A binder for this response regulator receiver domain from Sphingomonadales faces a problem of mixed chemistry. The site is largely helical, with exposed leucines and an isoleucine, a neighbouring proline-containing loop, and acidic side chains at the margins. Covering such hydrocarbon releases ordered water, but burying a charge without a partner is costly.

Target sequence: MTARILIIDDDVILAGLLQLTLELEGFEVDTAADGDEGLALVRQKPFDLILLDLVMPRMDGIKFLRLLNEGDAKRPPVMIVSSATGTELTEQHRAMGVVDIARKPVEPAMLVERARAALATGAAV

Starting binder: RRRRSASSRSVRRRLRRLRRELSPDDREQLQSYPPESIEYFFDAAEALLDDDDSDDDIIEVLLDVIELFAEYHGDPEFKERYERLARRFKRR

A model of the two together, with the target as the first chain:
């Protein structure tokens, strides 16, 4: 069974690099350019992990988290990928399923290690 | 043996579109990408080219990424390395 990861980021270069990195390690990956597209994909198929960018011109990442938590009883773990210095994991983030924050630019080996760790928090089922 | 990677076609299409519309921010990100990360893509392409059973679609995506770094990162050695890998791939 291959784990499926969703990347939500409007930075198409970074999303492509993250997608390639994870696919080289055997994951299945889909991408979305904003929160609305991300929600549509979540409704179409199950994901085991979501990589979510909060650094966007709009509040799409926060809106995505709210809507994800309003609709489903079960949701995948979320890893935030952010370029903002000092972004810290809050209790509100944890309540919405956020398990990690990774800084941009993302080193491939670190991304893979963190993705595996995040997947492990969801694989207890 | 022919295997389709559904996501490799999507990544390639997005990379081609980005190359046409690269912003100053995109260029800066490519120029500042960690050297270990760039080396990862070169090493991956070499490993897959050494494996006759590897998926050509994945190698093509890697080469597209490497070409992007060779064009915009600014290190002339990347361009030479890219060209060597591209020649190896063409001979498959």
């Amino acid at each position: 069974m291959t784990a499926r990861i969703l990347i939500i980021d409007d930075d198409v270069i970074l999303a492509g690099l993250l997608q390639l990195t994870l696919e080289l390690e055997g994951f299945e990956v889909d991408t979305a350019a904003d929160g609305d597209e991300g929600l549509a994909l979540v409704r179409q198929k199950p994901f085991d992990l979501i990589l979510l960018d909060l650094v966007m011109p709009r509040m799409d990442g926060i809106k995505f988290l709210r809507l994800l938590n309003e609709g489903d009883a079960k949701r995948p773990p979320v890893m935030i990928v952010s370029s903002a210095t000092g972004t810290e994991l809050t209790e509100q983030h944890r309540a919405m399923g956020v398990v990690d924050i990774a800084r941009k630019p993302v080193e491939p080996a670190m991304l893979v290690e963190r993705a595996r760790a995040a997947l492990a928090t969801g694989a207890a089922v | 043996r022919r295997r389709r990677s559904a996501s490799s076609r999507s990544v390639r299409r997005r990379l081609r579109r980005l190359r046409r519309e690269l912003s100053p921010d995109d260029r800066e990100q490519l120029q500042s990408y960690p050297p270990e990360s760039i080396e990862y893509f070169f090493d991956a392409a070499e490993a897959l080219l050494d494996d006759d059973d590897s998926d050509d679609d994945i190698i093509e995506v890697l080469l597209d990424v490497i070409e992007l770094f060779a064009e915009y990162h600014g290190d002339p050695e990347f361009k030479e390395r890219y060209e060597r890998l591209a020649r190896r791939f063409k001979r498959r």

No binder described here has been made or tested; all structures and binding effects are predictions. Each mutant is built on, and compared with, the reference, meaning the best design so far.

## Mutant 1

What aspartate 26 to proline does to predicted binding is weaken it. The binder's Asp26, in helix 2, lies against target Ile13 and near the like charge of target Asp11. Proline removes that charge but also a backbone hydrogen-bond donor, which may disturb the helix. No reliable pose emerges.

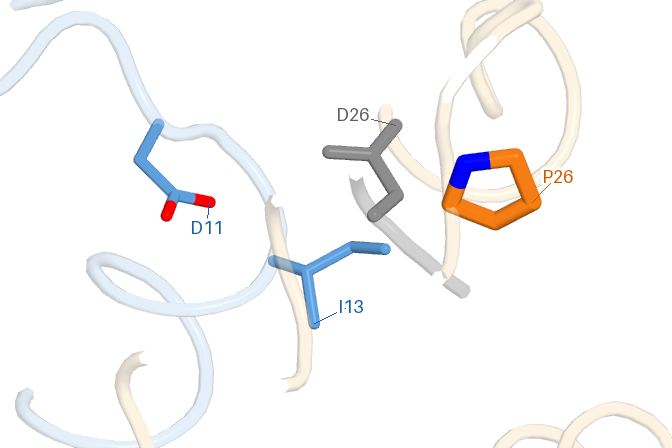
Aspartate 26 to proline near target Asp11 and Ile13, with the old side chain gray, the new one orange and target residues blue. Here and below, any dashes link polar atoms that lie close in one sampled model; the text goes by what most predictions agree on, which may be fewer bonds.

## Mutant 2

With serine 37 to isoleucine and isoleucine 66 to threonine, the binding outlook is likely positive. In helix 3, Ser37 touches only target Pro108, whereas Ile37 also covers Pro105 and Glu107. Position 66 makes no lasting contact either way. Broader nonpolar coverage plausibly outweighs the lost hydrogen bond from binder Tyr40 to target Glu25, though neither mutation is isolated. Both enter the reference.

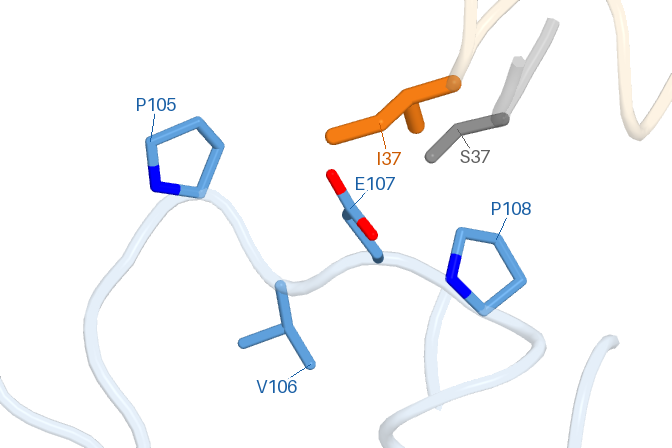
Serine 37 to isoleucine beside target Pro105, Val106, Glu107 and Pro108.

## Mutant 3

Were the binder to take on serine 7 to arginine, the predicted result would be a loss of binding. Ser7, in helix 1, hydrogen-bonds to target Glu23. Arginine merely rests against that residue, so complementary charge does not guarantee a salt bridge.

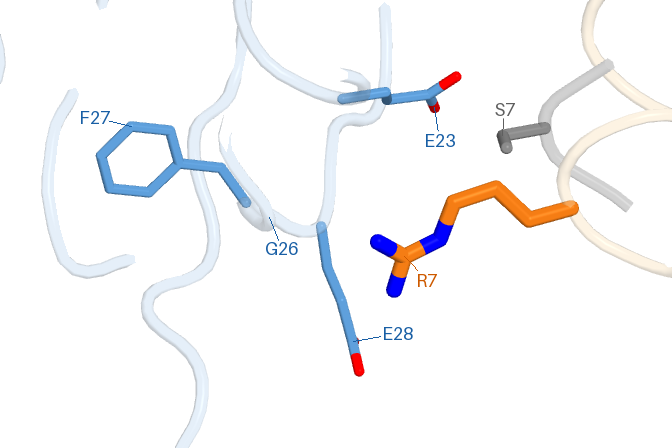
Serine 7 to arginine with target Glu23, Gly26, Phe27 and Glu28.

## Mutant 4

When tyrosine 33 to tryptophan and valine 65 to methionine enter the binder, predicted affinity falls. Both original residues touch target Leu17. Trp33, in a loop, keeps target Ile13 but trades Leu17 for Leu14, while Met65, in helix 4, meets Ile13 and Gly16. The pose moves, suggesting that one or both replacements are too bulky.

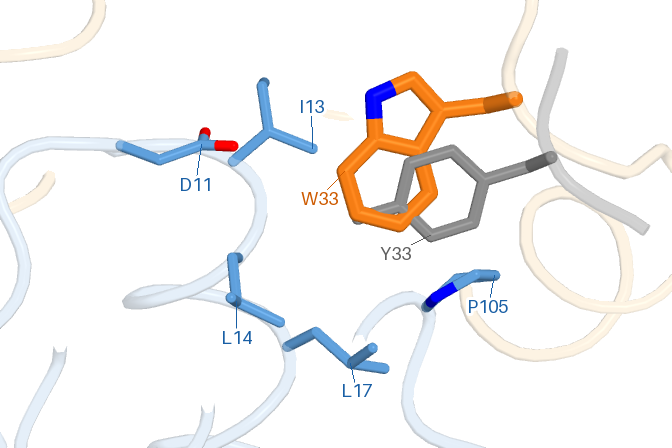
Tyrosine 33 to tryptophan among target Ile13, Leu14, Leu17 and Pro105.

## Mutant 5

Predicted binding by the serine 10 to leucine mutant trails the reference by a wide margin. Ser10, in helix 1, only grazes target Gln19, and leucine finds no stable partner. Binder Arg14 loses contacts with target Gln19 and Thr31, but these changes hardly explain so large an effect.

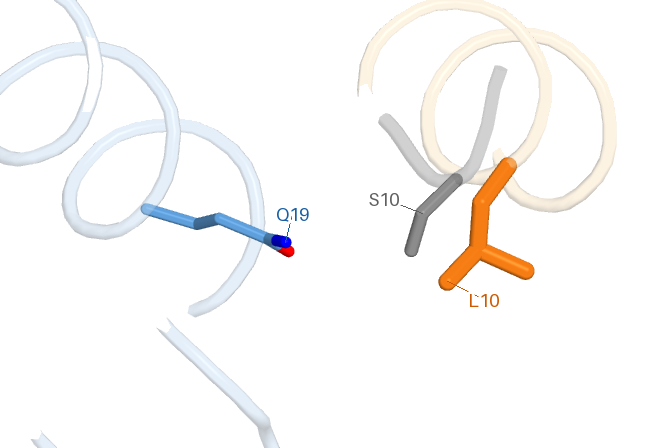
Serine 10 to leucine near target Gln19.

## Mutant 6

Together, glutamine 29 to asparagine and phenylalanine 41 to tyrosine are predicted to weaken binding. Gln29 hydrogen-bonds to target Asp11 and leans on Ile13; the shorter asparagine scarcely reaches either. Tyr41 retains phenylalanine's contacts with target Leu17, Leu20 and Pro108, adding hydrogen bonds to Thr21 and the Leu17 backbone. Either lost reach or the cost of burying a hydroxyl could be responsible.

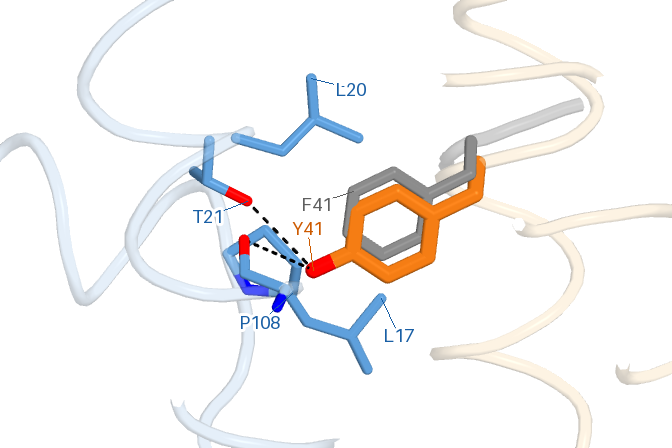
Phenylalanine 41 to tyrosine among target Leu17, Leu20, Thr21 and Pro108.

## Mutant 7

For aspartate 26 to glutamine, the predicted effect on binding is positive. Asp26 now only brushes target Ile13, whereas glutamine settles against it. A longer, neutral side chain probably suits this hydrophobic spot beside an acid and, unlike proline, fits readily in a helix. Although binder Arg14 releases target Thr31, Gln26 joins the reference.

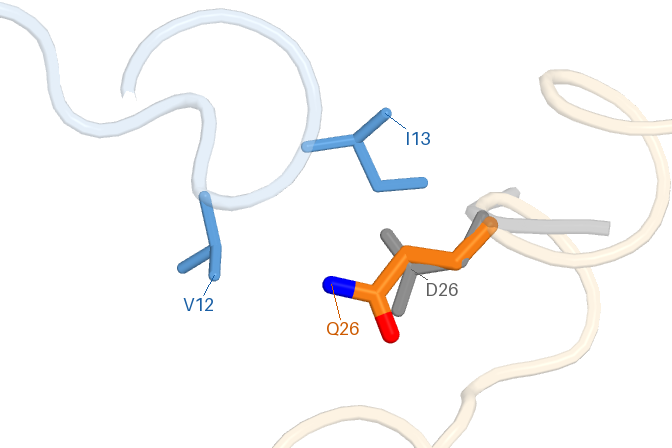
Aspartate 26 to glutamine beside target Val12 and Ile13.

## Mutant 8

Were this updated binder to take on serine 7 to arginine, a large loss of binding would be expected. Serine's hydrogen bond to target Glu23 gives way to one with the Phe27 backbone, and the binder shifts. Its Arg14 gains a salt bridge with target Glu23, apparently too little compensation for lost hydrogen bonds to target Gln19 and Asp11.

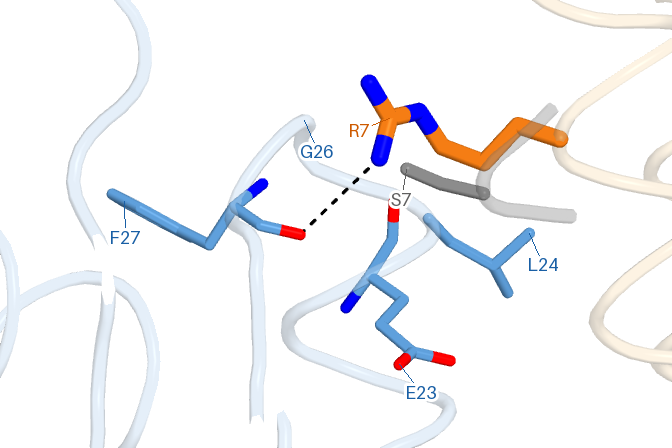
Serine 7 to arginine near target Glu23, Gly26 and Phe27, with the old binder laid onto the new pose.

## Mutant 9

When leucine 18 to tyrosine is introduced, computed affinity falls steeply. Either residue touches target Val12 and Ile13 from helix 1, but the ring seems to crowd its surroundings. The binder repositions, its Gln26 and Gln29 leaving target Ile13 and its Phe41 leaving target Leu20.

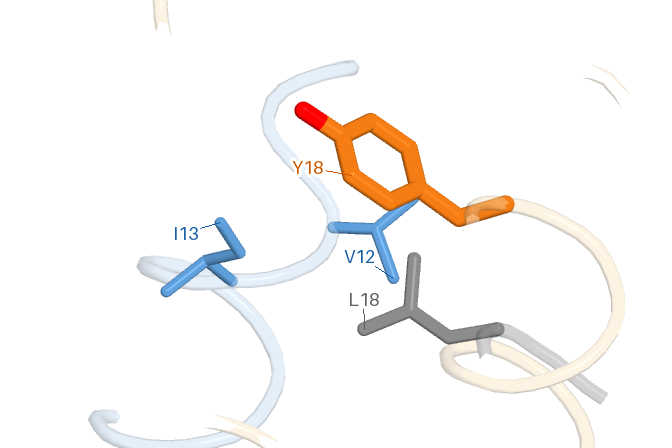
Leucine 18 to tyrosine against target Val12 and Ile13.

## Mutant 10

The mutant carrying valine 61 to glutamate and valine 65 to glycine trails far behind the reference in predicted binding. Both helix 4 valines cover target Leu20, and Val65 also touches Leu17. No dependable pose remains. Charge against hydrocarbon and a helix-loosening glycine are both plausible causes.

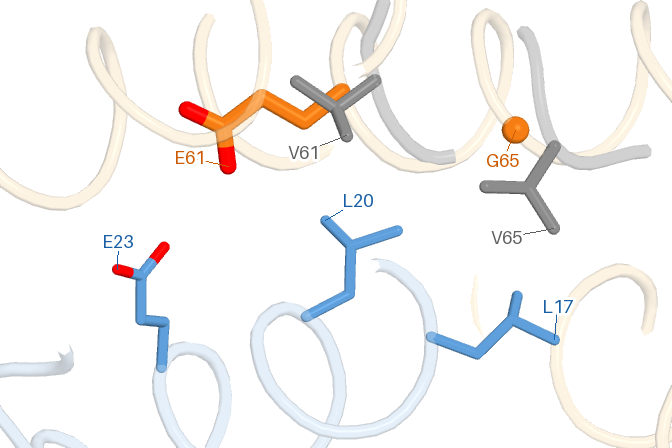
Valine 61 to glutamate and valine 65 to glycine near target Leu17, Leu20 and Glu23.

## Mutant 11

What tyrosine 40 to lysine does to modelled binding is weaken it greatly. Tyr40, in helix 3, spans target Thr21 and Pro108. Lysine keeps Pro108 and reaches Glu107 without forming a salt bridge, and the pose changes. A flexible chain seems a poor substitute for tyrosine's broad face.

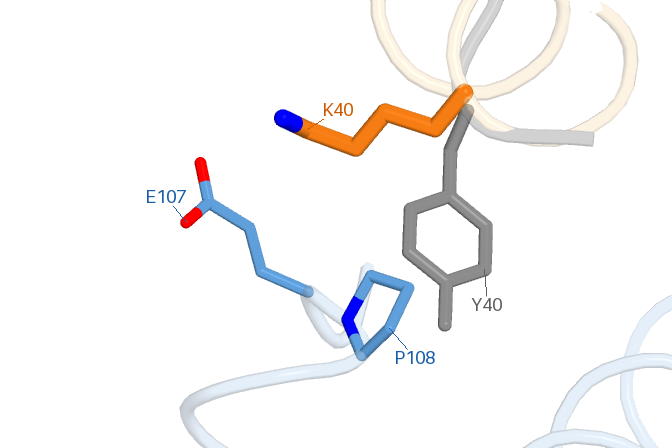
Tyrosine 40 to lysine beside target Glu107 and Pro108, with the old binder laid onto the new pose.

## Mutant 12

For serine 7 to lysine, the binding outlook is likely very negative. Serine's hydrogen bond to target Glu23 disappears, and lysine hardly touches the glutamate. The distance here may favor a short donor.

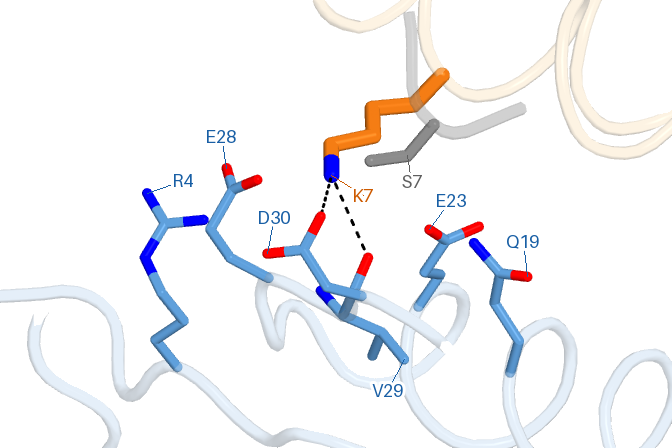
Serine 7 to lysine with target Gln19, Glu23 and Glu28.

## Mutant 13

Were the binder to adopt leucine 62 to alanine, the modelled result would be weaker binding. Leu62, in helix 4, bridges target Leu20 and Leu24; alanine reaches only Leu20. Helix 1 also changes partners as the pose shifts, suggesting that leucine helps seat the whole binder.

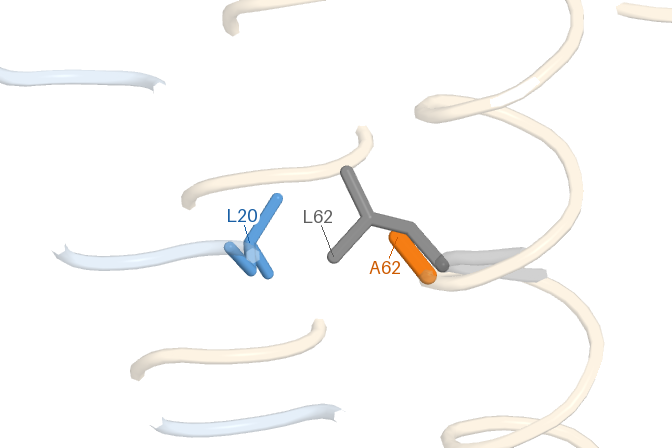
Leucine 62 to alanine beside target Leu20, with the old binder laid onto the new pose.

## Mutant 14

With arginine 4 to glutamine and tyrosine 40 to phenylalanine, predicted affinity drops sharply. Arg4, near the binder's amino terminus, only skims target Glu28, while Tyr40 rests on target Thr21 and Pro108. The mutant has no trustworthy pose, and the earlier contacts do not reveal whether the missing charge or hydroxyl matters more.

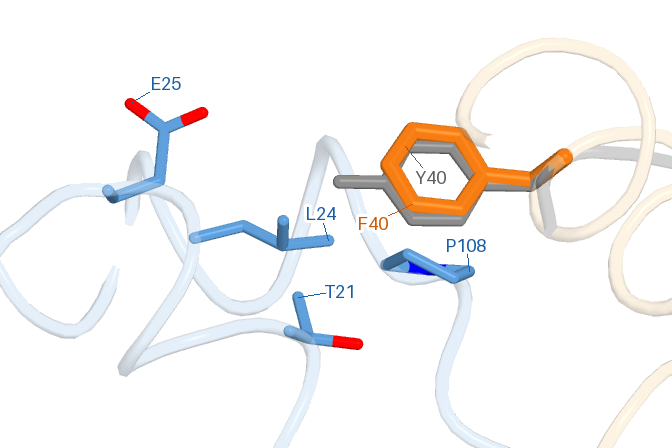
Tyrosine 40 to phenylalanine near target Thr21, Leu24, Glu25 and Pro108, with the mutant laid onto the earlier design's pose.

## Mutant 15

Computed binding by the mutant with alanine 44 to valine and valine 61 to leucine falls short of the reference. Position 44 still only grazes target Leu24, and position 61 still touches target Leu20. The added bulk finds no new partner, while binder Val65 loses target Leu17; these contacts leave the cause uncertain.

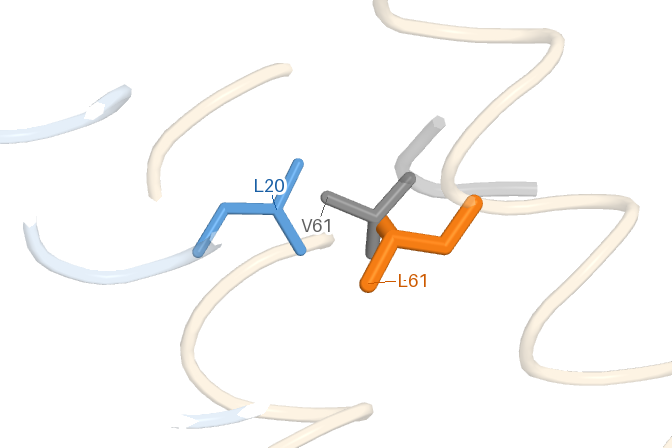
Valine 61 to leucine against target Leu20.

## Mutant 16

What leucine 15 to phenylalanine does to predicted binding is strengthen it greatly. Leu15, in helix 1, has no persistent target contact, but phenylalanine reaches target Gly16 and Leu17. Glycine's lack of a side chain probably leaves room for the ring to lie against the helix. Binder Ile58 also gains target Leu24, and binder Arg14 switches its hydrogen bond from target Gln19 to Thr31. Phe15 enters the reference.

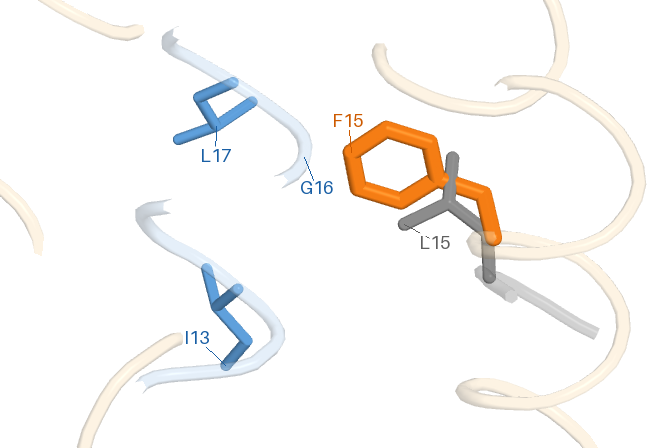
Leucine 15 to phenylalanine beside target Ile13, Gly16 and Leu17.

## Mutant 17

With serine 7 to arginine and proline 35 to aspartate, the binding outlook is likely neutral. Arg7 replaces serine's bond to target Glu23 with backbone hydrogen bonds to Glu23 and Phe27 and a salt bridge to Glu28. Position 35 stays clear of the target. The pose shifts and binder Phe15 leaves target Gly16, so gains and losses may cancel. The reference stands.

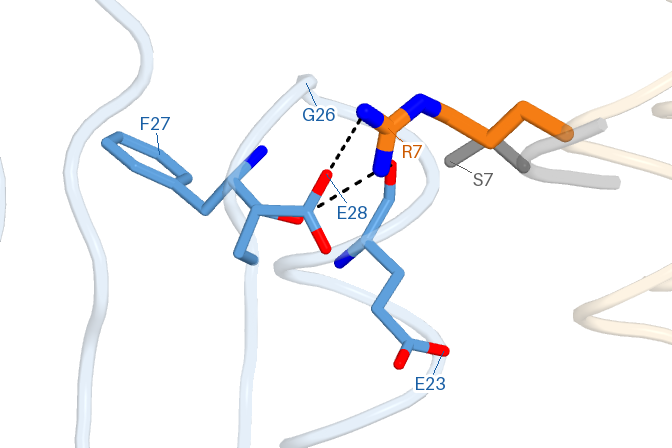
Serine 7 to arginine among target Glu23, Gly26, Phe27 and Glu28, with the old binder laid onto the new pose.

## What the site favors

The best design is mutant 16, combining Phe15, Gln26, Ile37 and Thr66. It has a confidently modelled interface and is predicted to bind far better than the starting binder.

Final binder: RRRRSASSRSVRRRFRRLRRELSPDQREQLQSYPPEIIEYFFDAAEALLDDDDSDDDIIEVLLDVTELFAEYHGDPEFKERYERLARRFKRR

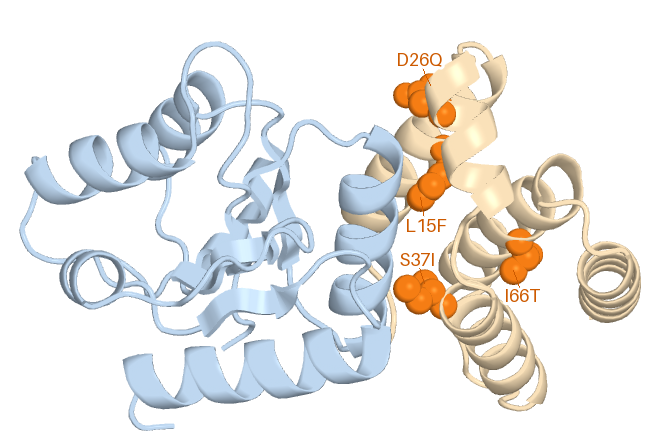
The final complex, with the target pale blue, the binder pale orange and side chains differing from the start as orange spheres.

The predictions favor closely fitted nonpolar coverage of the target's Ile13, Leu17, Leu20 and Leu24. Binder Leu18 and Leu30 meet the first; aromatic Phe15, Tyr33, Phe41 and Phe69 surround the second; and aliphatic Ile58, Val61, Leu62 and Val65 share the last two. Binder Ile37 and Tyr40 extend this coverage to target Pro108.

At the margins, the models favor neutral polar residues: a short Ser7 to hydrogen-bond with target Glu23, Gln29 to reach target Asp11, and Gln26 to lie on target Ile13. They discourage proline at binder position 26, leucine at 10, tyrosine at 18, lysine at 40, trimming the helix 4 leucine at 62, and long cations at 7 chosen merely because acids lie nearby. Extra bulk appears most useful where it covers new target surface without displacing the binder.